User: The target is a DNA-binding transcriptional regulator of the MarR family.

Target sequence: MTEPRWLDEHEKAAWIAFLSATNLVNRRLEQQLKDDAGLSHTQYEVLVQLNAADGGALRMTELADRLVTSKSGLTYQITQLERAGLVFRRSCPSDVRGVFAEITDQGREMLRLAAPGHVEAVRHALIDVLSPDQLAHIAEGLGEVARRLRS

Starting minibinder: HNGGTGDDAENRAKARGLLRNILSIILIVFLPPEEHSSSPEDKAEADQAIEDALEPVADKLPPEEVEEAKELVEKAKKSPAAVQPFVRLIRR

Expert: All structures and binding outcomes here are predictions, and none comes from a measurement.

User: With the starting design as the reference, what does Glu45→Lys + Ala46→Leu do to binding?

Expert: It weakens predicted binding. Both original residues sit in the binder's second helix and just graze target Ile16. The variant cannot be placed reliably on the target, so neither change can be singled out.

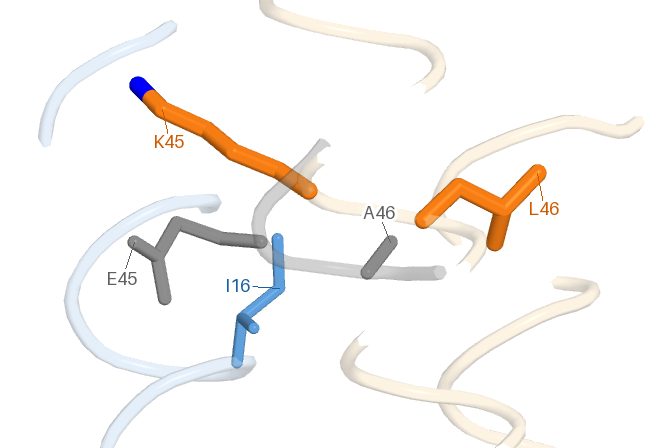
Glu45→Lys + Ala46→Leu overlaid on the reference pose near target Ile16, with old side chains gray, new ones orange and target residues blue. In every panel, a dashed line is a polar contact in that particular model; the text follows the consensus of the predictions, so the two can differ.

User: Is the Ala53→His variant expected to keep, gain or lose binding?

Expert: It is expected to gain binding. Ala53, in the second helix, hardly reaches target Asn23, whereas histidine rests against both Asn23 and Leu19. Binder Asn21 also meets target Leu19. The larger ring probably fills space that alanine leaves empty. This variant becomes the reference.

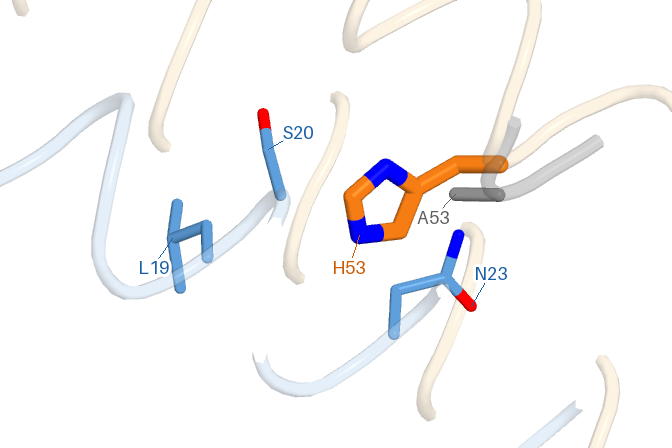
Ala53→His beside target Leu19, Ser20 and Asn23.

User: Would Ile22→Met + Asp42→Ile tighten or loosen the grip on the target?

Expert: Loosen it greatly, the prediction says. Ile22, in the first helix, has no consistent target contact, while Asp42, in the second, lies near the similarly negative target Glu9. The variant has no dependable bound structure to explain the loss, and the pair is dropped.

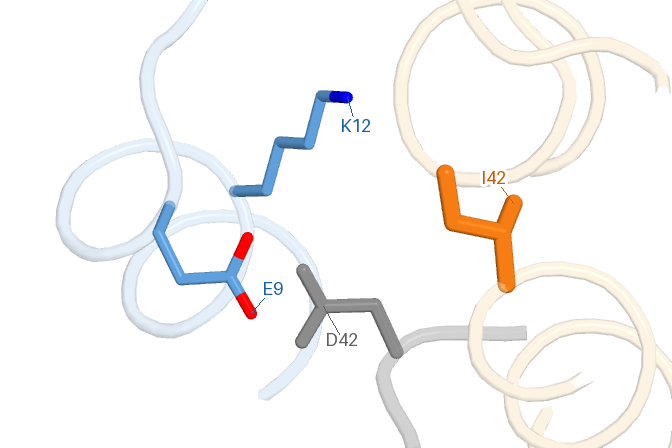
The Asp42→Ile change from this pair, overlaid on the reference pose near target Glu9 and Lys12.

User: State how Asp42→Ile alone alters the interaction.

Expert: The predicted interaction is greatly diminished, again without a reliable placement. Removing a negative charge near target Glu9 might seem helpful, yet in this reference it does harm even without Ile22→Met. The contacts do not say why, and Asp42 stays.

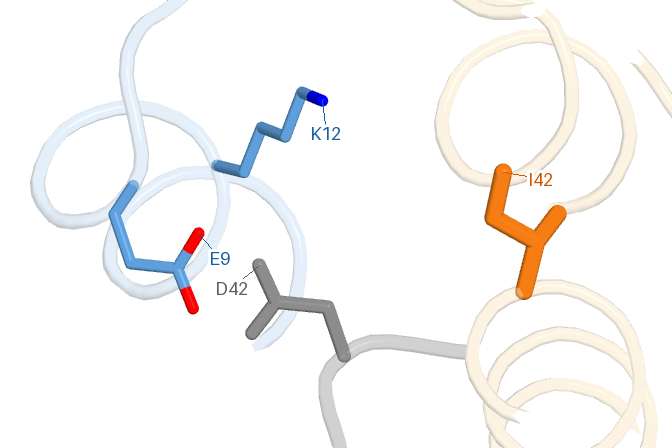
Asp42→Ile alone, overlaid on the reference pose near target Glu9 and Lys12.

User: What does Glu55→Asp + Pro56→Thr do to binding?

Expert: It greatly strengthens predicted binding. In the second helix, position 55 trades a salt bridge with target Arg27 for a backbone hydrogen bond to it. Thr56 lies against Arg27 as proline does, and adds a hydrogen bond to target Asn23.

Elsewhere, binder Asp7 and Leu18 settle against target Tyr76 and Asn23 respectively, and binder Glu10 hydrogen-bonds to target Thr42. Binder Ile28 loses contact with target Trp15, and binder Asp52 its backbone bond to Arg27. Replacing proline may relax the helix while supplying a polar partner for Asn23, but this trial cannot separate the changes. Both enter the reference.

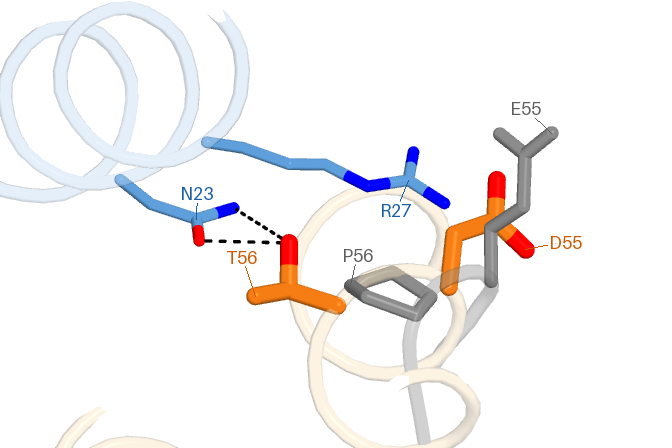
Glu55→Asp + Pro56→Thr beside target Asn23 and Arg27.

User: Is His36→Trp expected to keep, gain or lose binding?

Expert: A large loss is expected. His36, in a binder loop, sits against target Trp6 and makes a backbone hydrogen bond to target Lys12. Tryptophan may be too bulky there, though the variant's placement is too uncertain to confirm it. His36 stays.

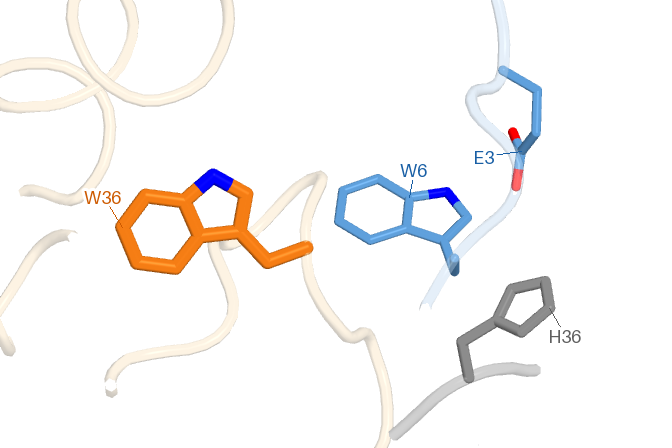
His36→Trp overlaid on the reference pose near target Glu3 and Trp6.

User: Would Asp52→Thr tighten or loosen the grip?

Expert: It is predicted to loosen it. This second-helix position keeps its backbone hydrogen bond to target Asn23 but stops touching target Leu24. Binder Ile28 regains target Trp15, which apparently does not compensate. Branched threonine may fit this spot less well, and the reference keeps Asp52.

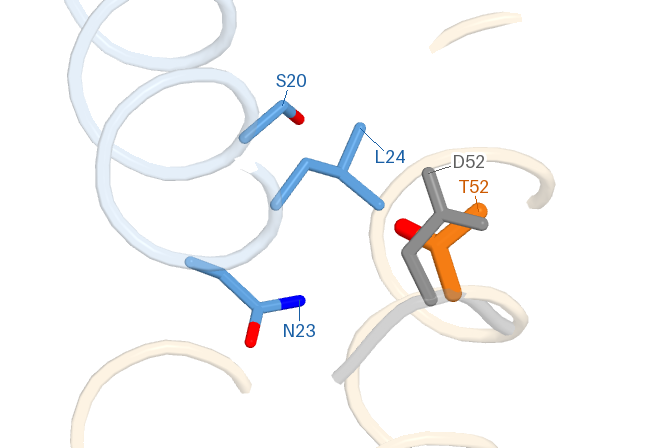
Asp52→Thr beside target Ser20, Asn23 and Leu24.

User: State how Asp59→Glu alters the interaction.

Expert: The computed interaction is about as strong as before. Either acid forms a salt bridge from the second helix to target Arg27. The longer glutamate also leans on Arg27, but binder Asp55 loses its backbone bond to that residue, so the effects may cancel. Asp59 stays.

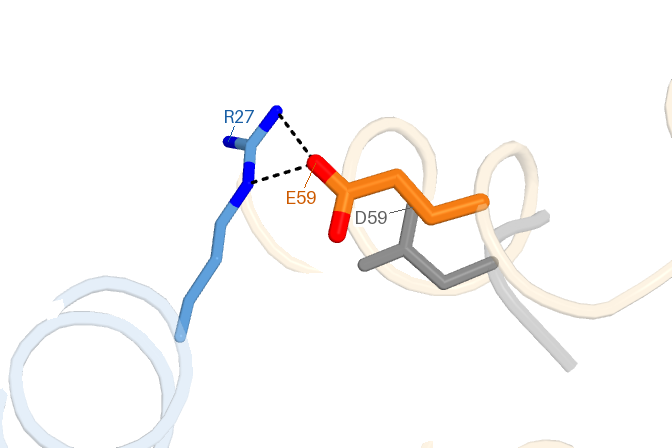
Asp59→Glu beside target Arg27.

User: What does Asn21→His do to binding?

Expert: It sharply weakens predicted binding. Asn21, in the first helix, nestles against target Leu19. A ring may crowd that spot, but no trustworthy bound structure emerges to show it. The reference is unchanged.

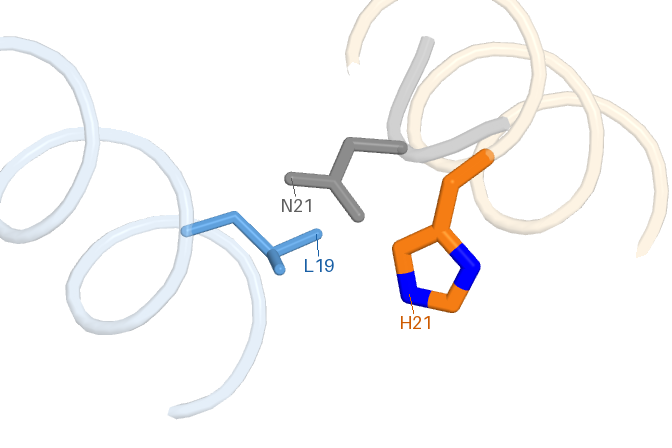
Asn21→His beside target Leu19.

User: On the current reference, is Asp42→Ile expected to keep, gain or lose binding?

Expert: It is expected to gain binding. Here Asp42 only brushes target Glu9, Lys12, Ala13 and Ile16, whereas isoleucine packs against the first three, plausibly through their nonpolar carbons. Binder Ser39 gains a backbone hydrogen bond to target Glu9, and binder Ile28 shifts from target Lys12 to Trp15.

The same change is very harmful before Glu55→Asp + Pro56→Thr is present. That pair may seat the binder in a way that accommodates isoleucine. Ile42 joins the reference.

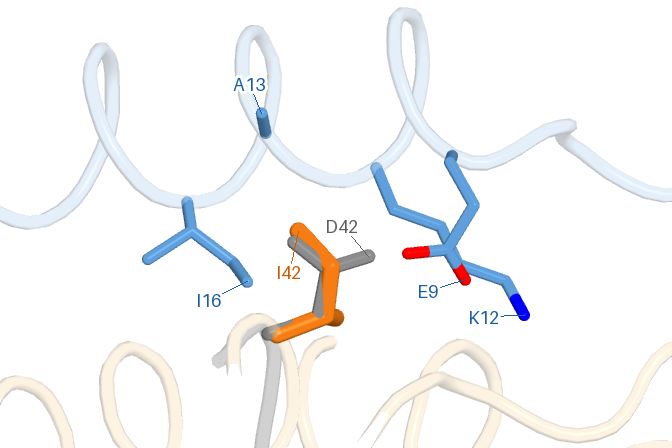
Asp42→Ile among target Glu9, Lys12, Ala13 and Ile16.

User: Would Glu10→Asp + Thr56→Glu tighten or loosen the grip?

Expert: The modelled grip loosens. In this reference, Glu10 of the first helix touches and hydrogen-bonds to target Gln77, which the shorter aspartate scarcely reaches. Glu56 retains threonine's contacts with target Asn23 and Arg27. However, binder Leu18 loses its packing and Asp52 its backbone bond with Asn23, and binder His53 leaves target Leu19. Either lost reach or added bulk could be responsible, and neither change is kept.

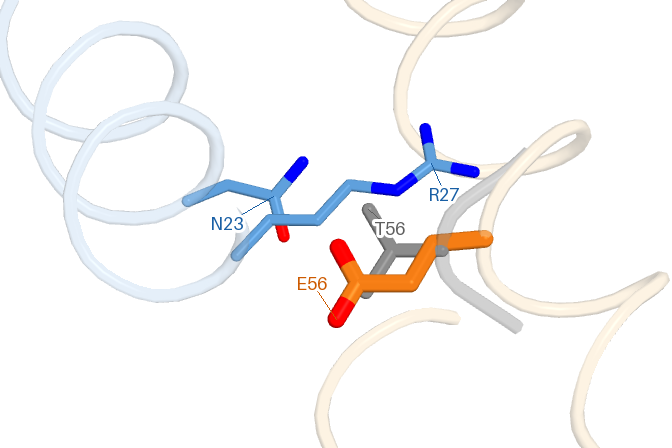
The Thr56→Glu change beside target Asn23 and Arg27.

User: State how Asn21→Met + Asp55→Pro alters the interaction.

Expert: The predicted interaction is greatly diminished. Met21 keeps contact with target Leu19 and adds Asn23, but Pro55 loses the backbone bond to target Arg27. Binder Asp52 switches its backbone bond from Asn23 to Arg27, while binder Thr56 loses its bond to Asn23 and His53 its contact with Leu19.

New contacts from binder Ile25 to target Ile16 and binder Leu31 to target Trp6 do not make up for this. Proline may distort the second helix, although a larger residue at 21 could also contribute. The pair is dropped.

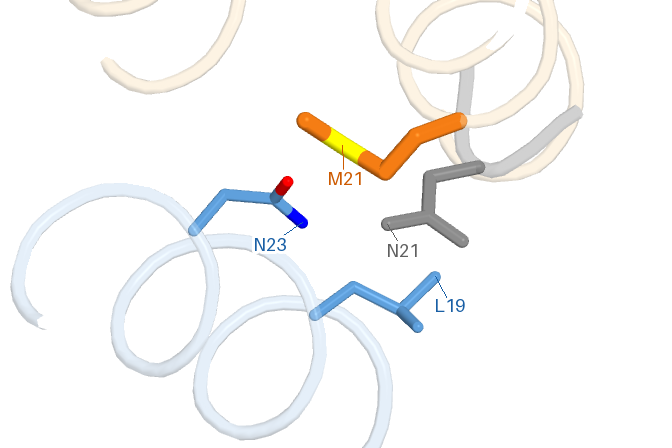
The Asn21→Met change beside target Leu19 and Asn23.

User: What does Gly17→Gln do to binding?

Expert: Nothing notable; predicted binding holds steady. Neither residue at this first-helix position makes lasting contact with the target, which probably explains the tolerance. Gly17 stays.

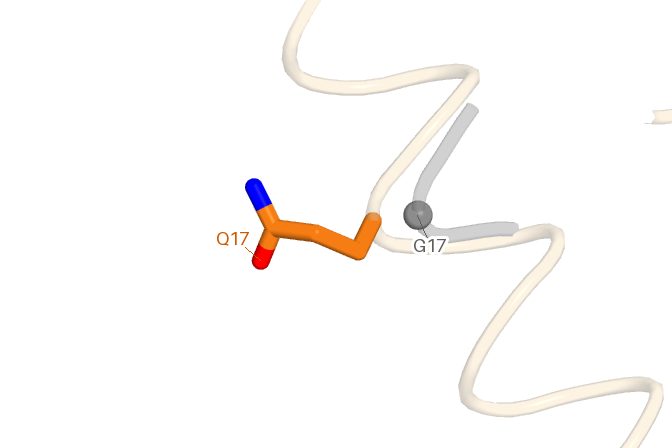
Gly17→Gln, with no target residue near enough to draw.

User: Is Glu45→Ala expected to keep, gain or lose binding?

Expert: It is expected to keep it. Glutamate skims target Ala13 and Ile16, while alanine's methyl group rests on Ile16. The acid therefore seems dispensable, but the swap brings no clear benefit and is not carried forward.

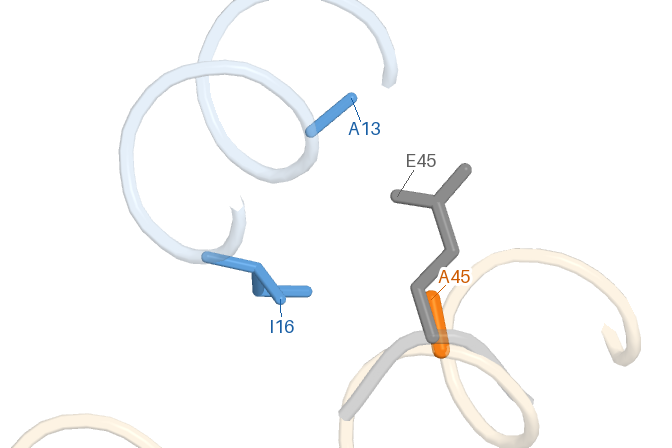
Glu45→Ala beside target Ala13 and Ile16.

User: Would Thr56→Ser tighten or loosen the grip?

Expert: Neither, by the prediction. Serine preserves the hydrogen bond to target Asn23 and gives up the packing against target Arg27, suggesting that threonine's methyl group matters little. Thr56 stays.

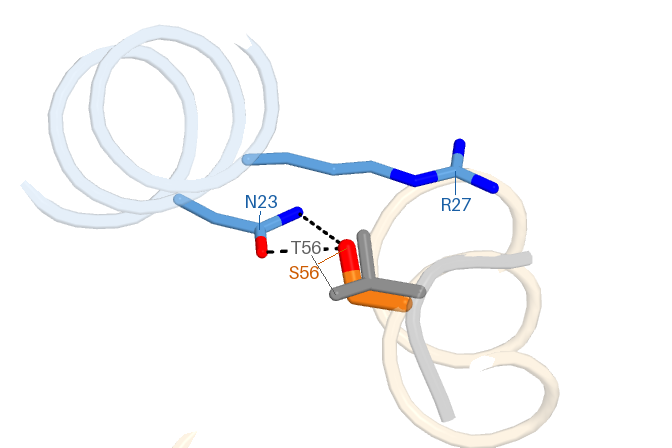
Thr56→Ser beside target Asn23 and Arg27.

User: Which design is best overall, and what does this target want from a binder?

Expert: The best carries Asp42→Ile + Ala53→His + Glu55→Asp + Pro56→Thr. It is predicted to bind far better than the start, with a confidently modelled interface.

Its sequence: HNGGTGDDAENRAKARGLLRNILSIILIVFLPPEEHSSSPEIKAEADQAIEDHLDTVADKLPPEEVEEAKELVEKAKKSPAAVQPFVRLIRR

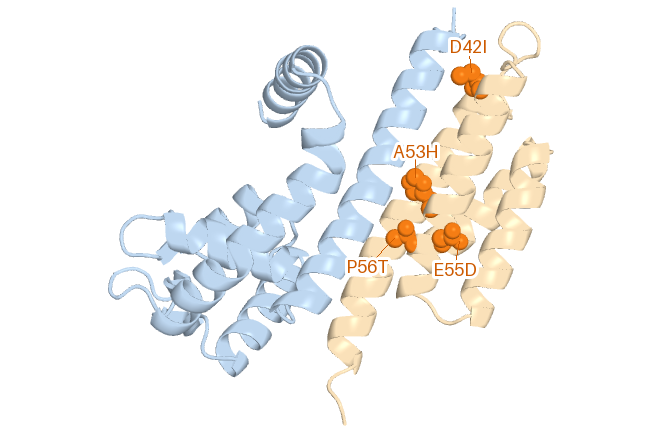
The whole final complex, with the target pale blue, the binder pale orange and side chains that differ from the start as orange spheres.

The predictions favor covering the target's nonpolar patch of Trp6, Leu7, Trp15, Ile16 and Leu19. Binder Ile25, Ile28, Val29, Pro32, Pro33 and His36 do this, though only His36 is varied here. They also favor compact Asn21 against target Leu19, histidine at binder 53 spanning Leu19 and Asn23, and isoleucine at binder 42, the last only with Asp55 and Thr56 in place.

Around target Asn23 and Arg27, the favored binder residues are polar: aspartate at 52 and 55, a small hydroxyl side chain at 56 and either acid at 59. Binder Lys14 and Lys60 pair with target Glu30, while binder Asp7 and Glu10 hydrogen-bond to target Tyr76 and Gln77. Binder positions 17 and 45 tolerate glutamine and alanine respectively.

The predictions disfavor tryptophan at binder 36, histidine at 21 and threonine at 52. They also disfavor Lys45 with Leu46, Asp10 with Glu56, and Met21 with Pro55, each judged only as a pair.